The starting design is an 88-residue minibinder set against a DUF1801 domain-containing protein from a Flavobacteriales bacterium.

Target: MVINNKSSVNRISKKIAFEFVLEALISLDPIVKPMFGCHAIYVEEKIIFMLRNRESEPYDNGVWLATSPQYHTSLERELPSMRSIKLFGGGKTKWQNIPMEADDFEESVFKACEMVLNRDI

Starting binder: NNESDEEENLEEAYDLLDEIEILISRGETESEEYRELRRELFELVGLLTVRQVRQIIRIPEELGFNSLLPVFREVVEEAERAGIRPRQ

In silico complex, binder last:
């Protein structure tokens, strides 16, 4: 017997870029908030990622990590395709992008997710 | 419901600010498109709650989105001078 899930299908119609990020972080119960043309990912009320996939300014499409000076050396070593964003003041922000167009995009994003799960960042 | 409308208005404000940032990054702040986006944001102020306005002002500072810091504040000030106030 098939149950009609018409309203459930309609609720799923909005798409978050790079949904595999949410699956990789599922054990941390991440919260997703739309903001500034992106989807912000929060874990325990701390923002950790911004997910961007828009037609305009595709250079900045990807998964943005909030970084700090204490993590820069290890992050650059582990995520070699990571680069500064151009939007929102560019080089003055602490946001580093794993670019959607990188050959190692998915591998790099999974590694960033593992670093979050291990509390390395 | 009223909470759904408030979330849609907040999302629209964020979308407008993203479009404004794209034009800022291109140096197109004297374009008709830029003026129209600011006007749309101006008109939206009256549909946002006070809490939402504070959130939009505060978050760019917290995230380090420096190019947007003055824009929304200026638009809200312009709207308030015109008698348009955020909702309680």
């Amino acid at each position: 017997m098939v149950i009609n899930n018409k309203s459930s299908v309609n609720r799923i119609s909005k798409k978050i870029a790079f949904e595999f990020v949410l699956e990789a972080l599922i054990s941390l119960d991440p919260i997703v908030k739309p903001m500034f043309g992106c989807h912000a990912i929060y874990v325990e009320e701390k923002i950790i990622f911004m997910l961007r996939n828009r037609e305009s300014e595709p250079y900045d499409n990807g998964v943005w990590l909030a970084t700090s000076p204490q993590y820069h050396t290890s992050l650059e070593r582990e995520l070699p395709s990571m680069r500064s964003i151009k939007l929102f003041g560019g080089g003055k922000t602490k946001w580093q992008n794993i670019p959607m167009e990188a050959d190692d995009f998915e591998e790099s994003v999974f590694k960033a997710c593992e670093m979050v799960l291990n509390r390395d960042i | 419901n009223n909470e759904s409308d408030e979330e849609e208005n907040l999302e629209e404000a964020y979308d407008l600010l993203d479009e404004i940032e794209i034009l800022i990054s291109r140096g197109e702040t004297e374009s008709e498109e830029y003026r129209e986006l600011r006007r749309e944001l101006f008109e939206l102020v009256g549909l946002l709650t006070v809490r939402q306005v504070r959130q939009i002002i505060r978050i760019p500072e917290e995230l380090g989105f420096n190019s947007l810091l003055p824009v929304f504040r200026e638009v809200v000030e312009e709207a308030e001078r015109a008698g348009i106030r955020p909702r309680q």

The binder's helix 1 lies across the target's F36, with charged partners to either side: binder E11, D18 and R26 pair with target K14, R54 and E57. Binder L63 in helix 3, F65 in the following loop and L68 in helix 4 also gather around F36, with F65 reaching the target's M50, W64, F88 and W95 as well.

All structures and binding effects here are computed rather than measured, and may be mistaken. Each round changes the binder and is compared with the working design, the best so far.

## Round 1

What happens with L63→F and S67→P?

The pair is predicted to destabilize the complex severely, leaving no reliable pose. L63 normally rests against the target's F36 and I47, and S67 against its F88. A larger ring could crowd the first site, or proline could constrain the binder's loop.

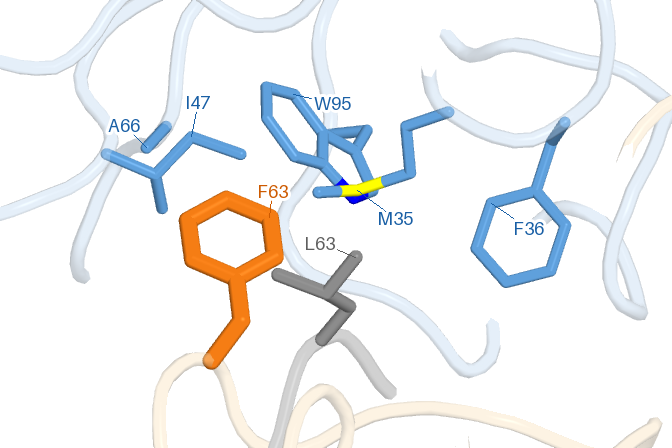
L63→F beside target F36, I47 and W95, with the old side chain gray, the new one orange and target residues blue. Throughout, dashed lines are the polar contacts of just the one model drawn; the text counts only contacts that most of the models share.

## Round 2

How do S25→K, R26→K and L63→Y fare?

They are strongly disfavored by the calculation, and the binder cannot be placed with confidence. S25 only grazed the target's L87, while R26 formed a salt bridge with its E57. Lysine keeps that charge, so the bulky tyrosine at 63 is a plausible but unproven culprit.

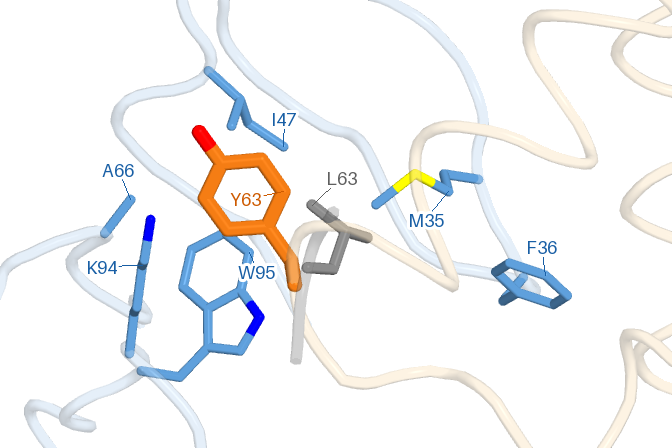
L63→Y near target F36, I47 and W95.

## Round 3

What about Y14→I, R26→F and L63→V?

This set is expected to reduce affinity sharply, with no dependable pose. It removes the ring lying along target P34, M35 and F36, takes away the charge facing target E57, and shortens the side chain at 63. Any of these could matter.

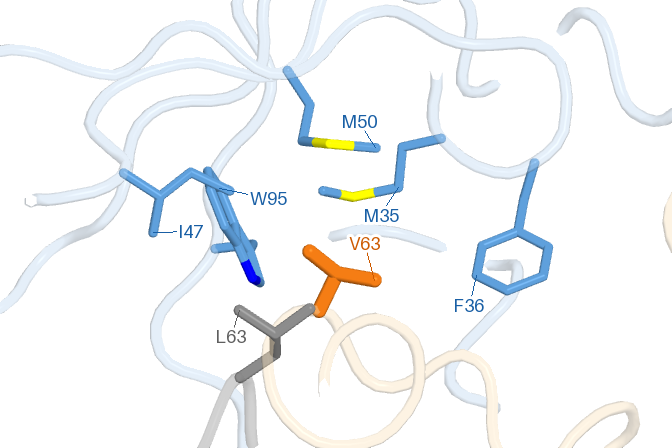
L63→V near target F36, I47 and M50.

## Round 4

Where do D15→Q, L63→F and F65→S lead?

The variant underperforms badly in silico and has no trustworthy placement. D15 had little contact, but F65 sat among the target's hydrophobic side chains, which a small polar serine could hardly cover. Phenylalanine at 63 may contribute too.

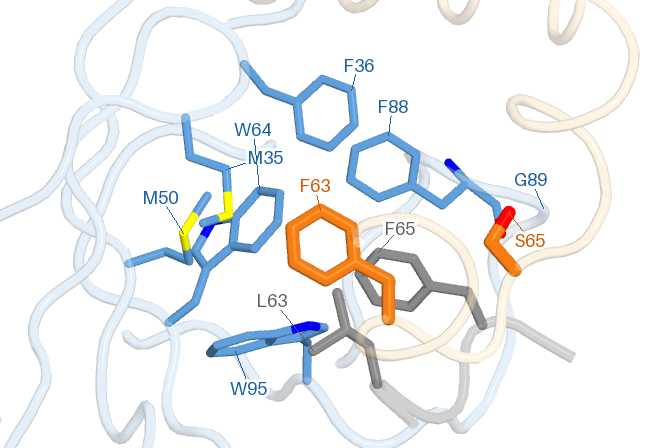
L63→F and F65→S amid target F36, M50, F88 and W95.

## Round 5

What is the effect of I59→V with L63→R?

Binding is predicted to weaken greatly, and the pose is again uncertain. Valine trims a helix 3 residue that touched target M35 and F36. Arginine brings a charge to leucine's greasy surroundings, probably the harsher change.

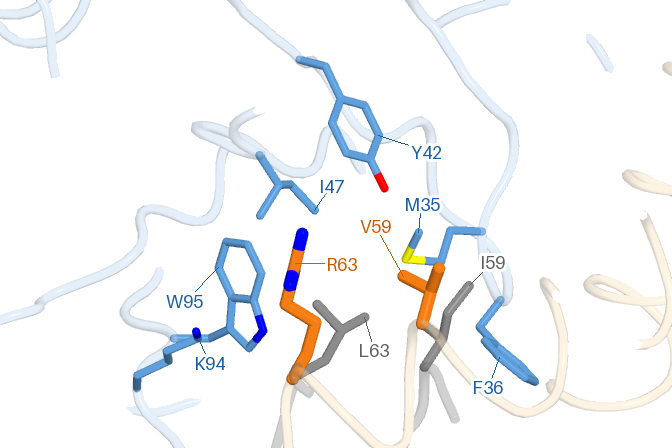
L63→R and I59→V by target M35, F36 and I47.

## Round 6

How does the binder respond to Y14→M and F65→I?

The calculation disfavors them heavily. M14 keeps target M35 and F36 but loses P34, while I65 keeps F36 and F88 but loses M50, W64 and W95. Binder I22 also leaves target E57. Being hydrophobic is apparently not enough in at least one of these ring positions.

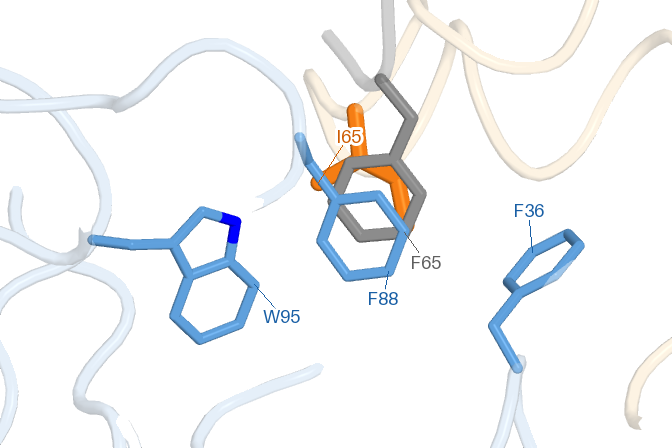
F65→I with target F36, F88 and W95, the old binder laid onto the new pose.

## Round 7

What comes of L17→Q, D18→Y and S67→T?

Together they are predicted to strengthen binding, and all three enter the working design. Q17 and T67 keep their predecessors' contacts with target F36 and F88, respectively. Y18 gives up the salt bridge to target R54 but lies against F36, G37, R52 and R54, hydrogen bonding to R52 and S56.

Binder E12, D15 and L16 also engage the target loop carrying V9 and R11. The wider footprint may explain the gain, though no single change can claim it.

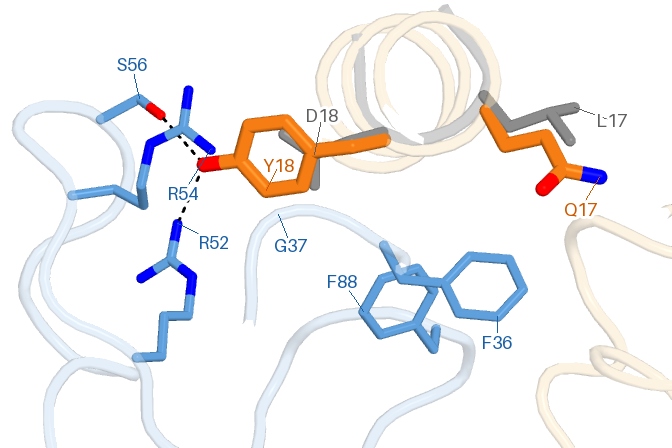
D18→Y and L17→Q near target F36, R52, R54 and S56, the old binder laid onto the new pose.

## Round 8

What do D15→E and T67→E do?

They underperform in silico. E15 gains a salt bridge to target R54, and E67 trades contact with target F88 for a bridge to K92. Binder L16, meanwhile, loses target V9. Exposed charge pairs compete with water and may not repay the lost packing.

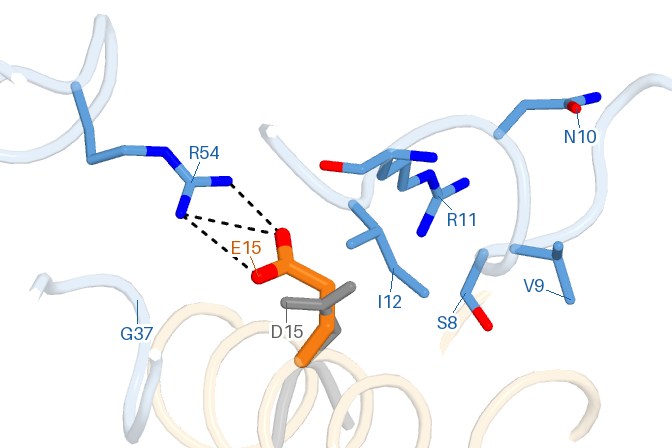
D15→E near target R11, I12 and R54.

## Round 9

How do E21→P, L37→M and P60→A turn out?

Affinity is expected to fall. P21 still touches target F88 but loses glutamate's hydrogen bond to that residue's backbone, along with contact to L87. Proline may also strain helix 1. M37, in helix 2, makes no lasting contact, and A60 stays against target F36.

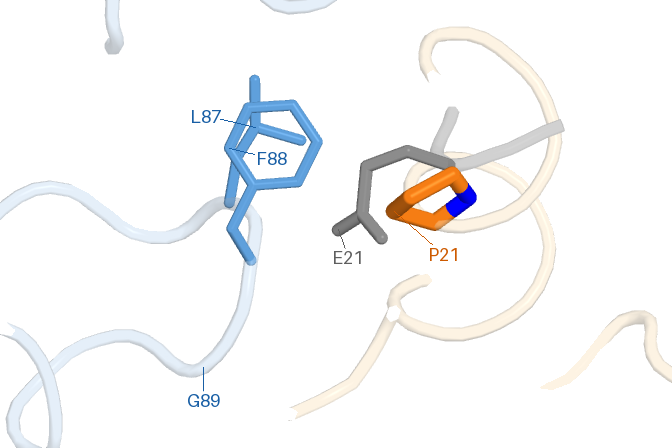
E21→P beside target L87, F88 and G89.

## Round 10

What follows from E40→R and L63→M?

The complex is predicted to be less stable. In helix 2, R40 exchanges a hydrogen bond to target S8 for contact with V9. M63 extends to target M50 and W95 but lacks leucine's backbone hydrogen bond to W95. Binder E12 also loses its bridge to target R11, so the extra reach may come at a cost.

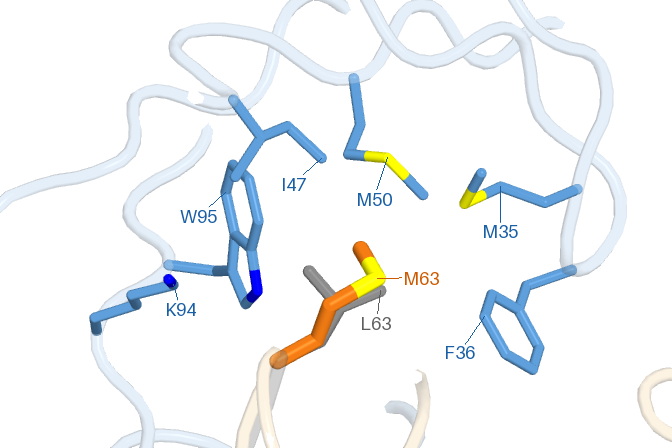
L63→M among target F36, I47, M50 and W95.

## Round 11

And if the changes are R26→E and E40→Q?

They are predicted to weaken binding considerably. E26 loses the salt bridge to target E57 and likely repels it, while Q40 gives up target S8 and only brushes K6. Helix 1 also sheds contacts with target V9, R11 and L87.

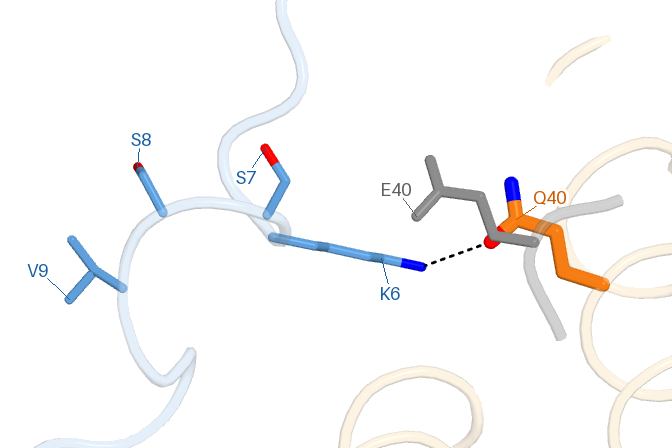
E40→Q near target K6, S7, S8 and V9.

## Round 12

How do E12→Q and I22→L compare?

This pair is disfavored by the calculation. Neutral Q12 cannot keep the salt bridge to target R11, and L22 merely skims target E57 and L87, where isoleucine sat firmly. Both charge and side-chain shape may count along helix 1.

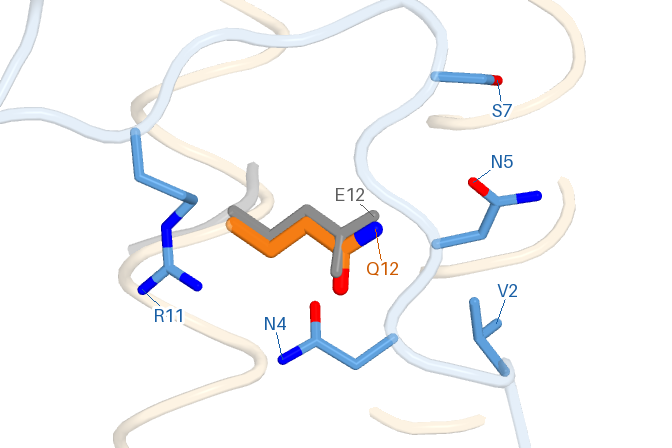
Target N4, N5 and R11 around E12→Q.

## Round 13

What results from E40→R with F65→R?

A steep drop in affinity is expected, and no credible pose emerges. E40→R also appeared in round 10, where a pose survived, so suspicion falls on putting a charge where F65 met target F36, M50, F88 and W95.

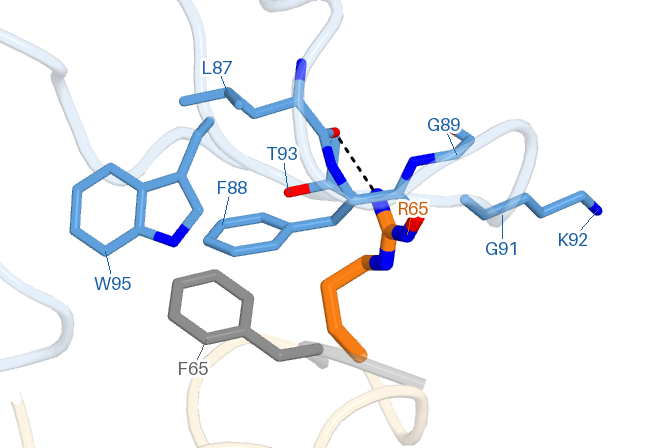
F65→R near target F88, K92 and W95.

## Round 14

What do L37→E and L68→H bring?

They are predicted to destabilize the complex markedly, and the binder shifts. L37 was only lightly in touch with the target, but L68 nestled against its F36 and F88. Neither replacement holds a contact, and helix 1 loses target V9 and R11. The more polar histidine may suit the aromatic patch poorly.

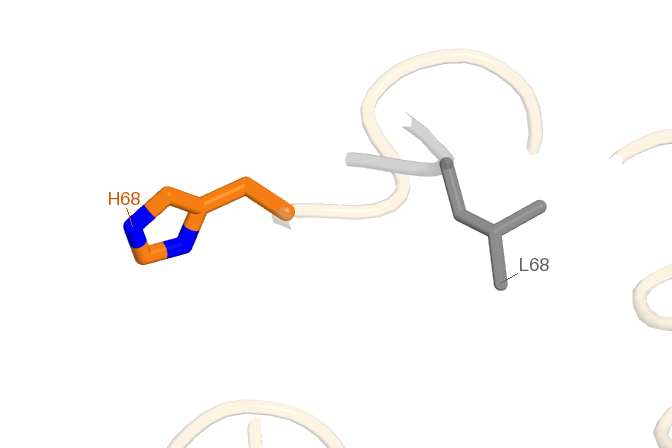
L68→H, with the old binder laid onto the new pose and no target residue close enough to draw.

## Round 15

How does the design do with E8→R and Y14→Q?

It underperforms in silico. R8 loses a faint contact with target R11, whose charge it now shares. Q14 retains target M35 but not F36, suggesting that tyrosine's ring covers this surface better. Binder E12 and L16 also lose target R11 and V9.

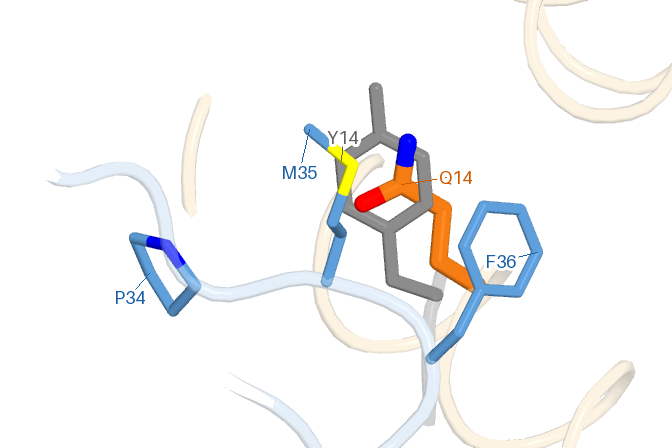
Y14→Q alongside target P34, M35 and F36.

## Round 16

What happens when E40→S joins P60→A?

The pair is expected to enhance affinity greatly, and both changes pass into the working design. S40 drops the hydrogen bond to target S8, and A60 barely reaches target F36. Binder E62 gains a backbone hydrogen bond to target K94, and L63 settles against target W95, while F65 loses M50 and W95.

These contacts do not readily explain so large a gain. Removing proline may let helix 3 reseat, but P60→A was also part of the disfavored round 9, so neither change earns the credit alone.

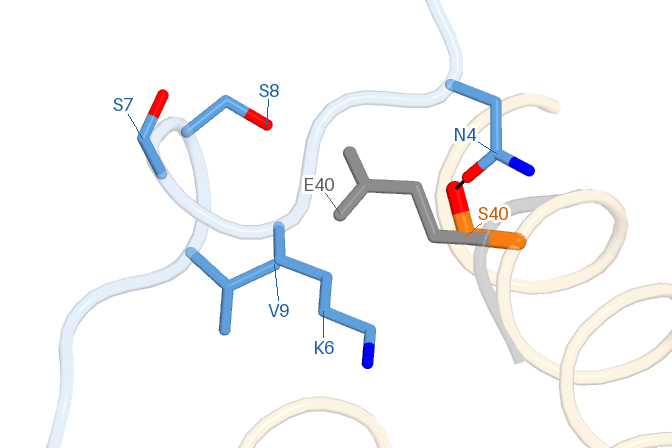
E40→S near target K6, S8 and V9.

## Round 17

What is the result of Y18→E and T67→I?

Predicted binding is essentially unchanged, so the working design stays as it is. E18 keeps target F36 and G37 and forms salt bridges with R52 and R54, perhaps making up for tyrosine's packing and hydrogen bonds. I67 has no hydroxyl and loses the hydrogen bond T67 now makes to the backbone of target G89.

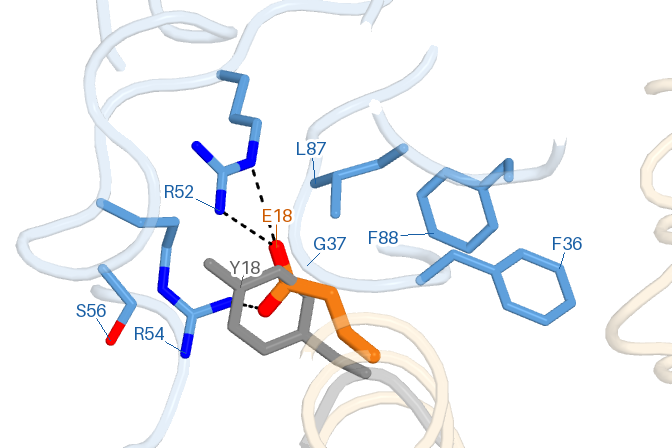
Y18→E by target F36, R52, R54 and S56.

## Round 18

Where do I22→Y, L63→N and F65→Y leave the binder?

The calculation strongly disfavors them and finds no convincing pose. Tyrosine adds bulk where I22 met target S56, E57 and L87. The other two changes bring polar groups into the hydrophobic patch around target F36, where they may lack partners.

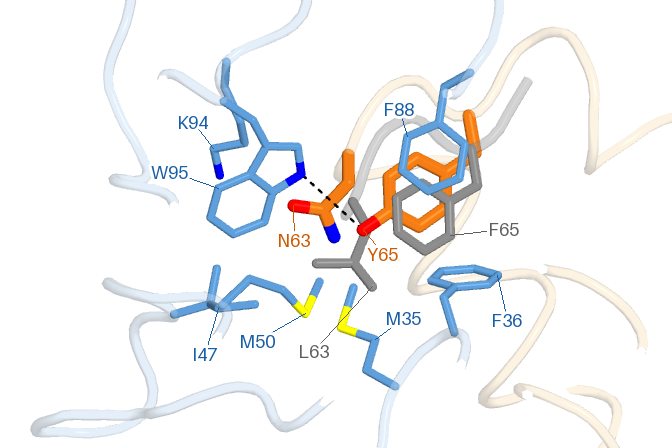
F65→Y and L63→N amid target F36, I47, F88 and W95.

## What the target wants

The best design overall comes from round 16 and carries L17→Q, D18→Y, E40→S, P60→A and S67→T. It far outperforms the start in silico, with a confidently modelled interface.

Final binder: NNESDEEENLEEAYDLQYEIEILISRGETESEEYRELRRSLFELVGLLTVRQVRQIIRIAEELGFNTLLPVFREVVEEAERAGIRPRQ

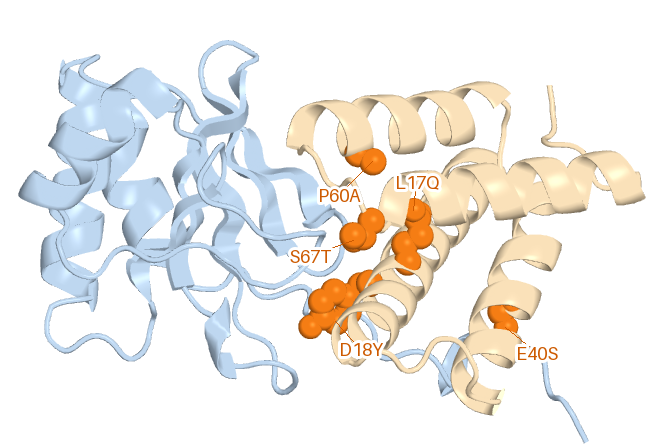
The final complex, with the target pale blue, the binder pale orange and side chains that differ from the start as orange spheres.

The predictions favor close hydrophobic cover of the target's F36 and its neighbors M35, I47, M50, F88 and W95. The binder supplies this through Y14, L63, F65 and L68. Every variant replacing one of them fares worse, though always with other changes present.

Around that center, the predictions favor binder E12 facing target R11, R26 facing E57, E21 bonding to the backbone of F88, and I22 against L87. Position 18 appears to accept either tyrosine or glutamate beside target R52 and R54. Small residues at binder positions 40 and 60 are favored as a pair.

The calculations argue against charged or polar groups at 63, 65 and 68, larger rings at 63, proline at 21 and a reversed charge at 26. They also suggest that an added salt bridge is no assurance of improvement when packing is lost along with it.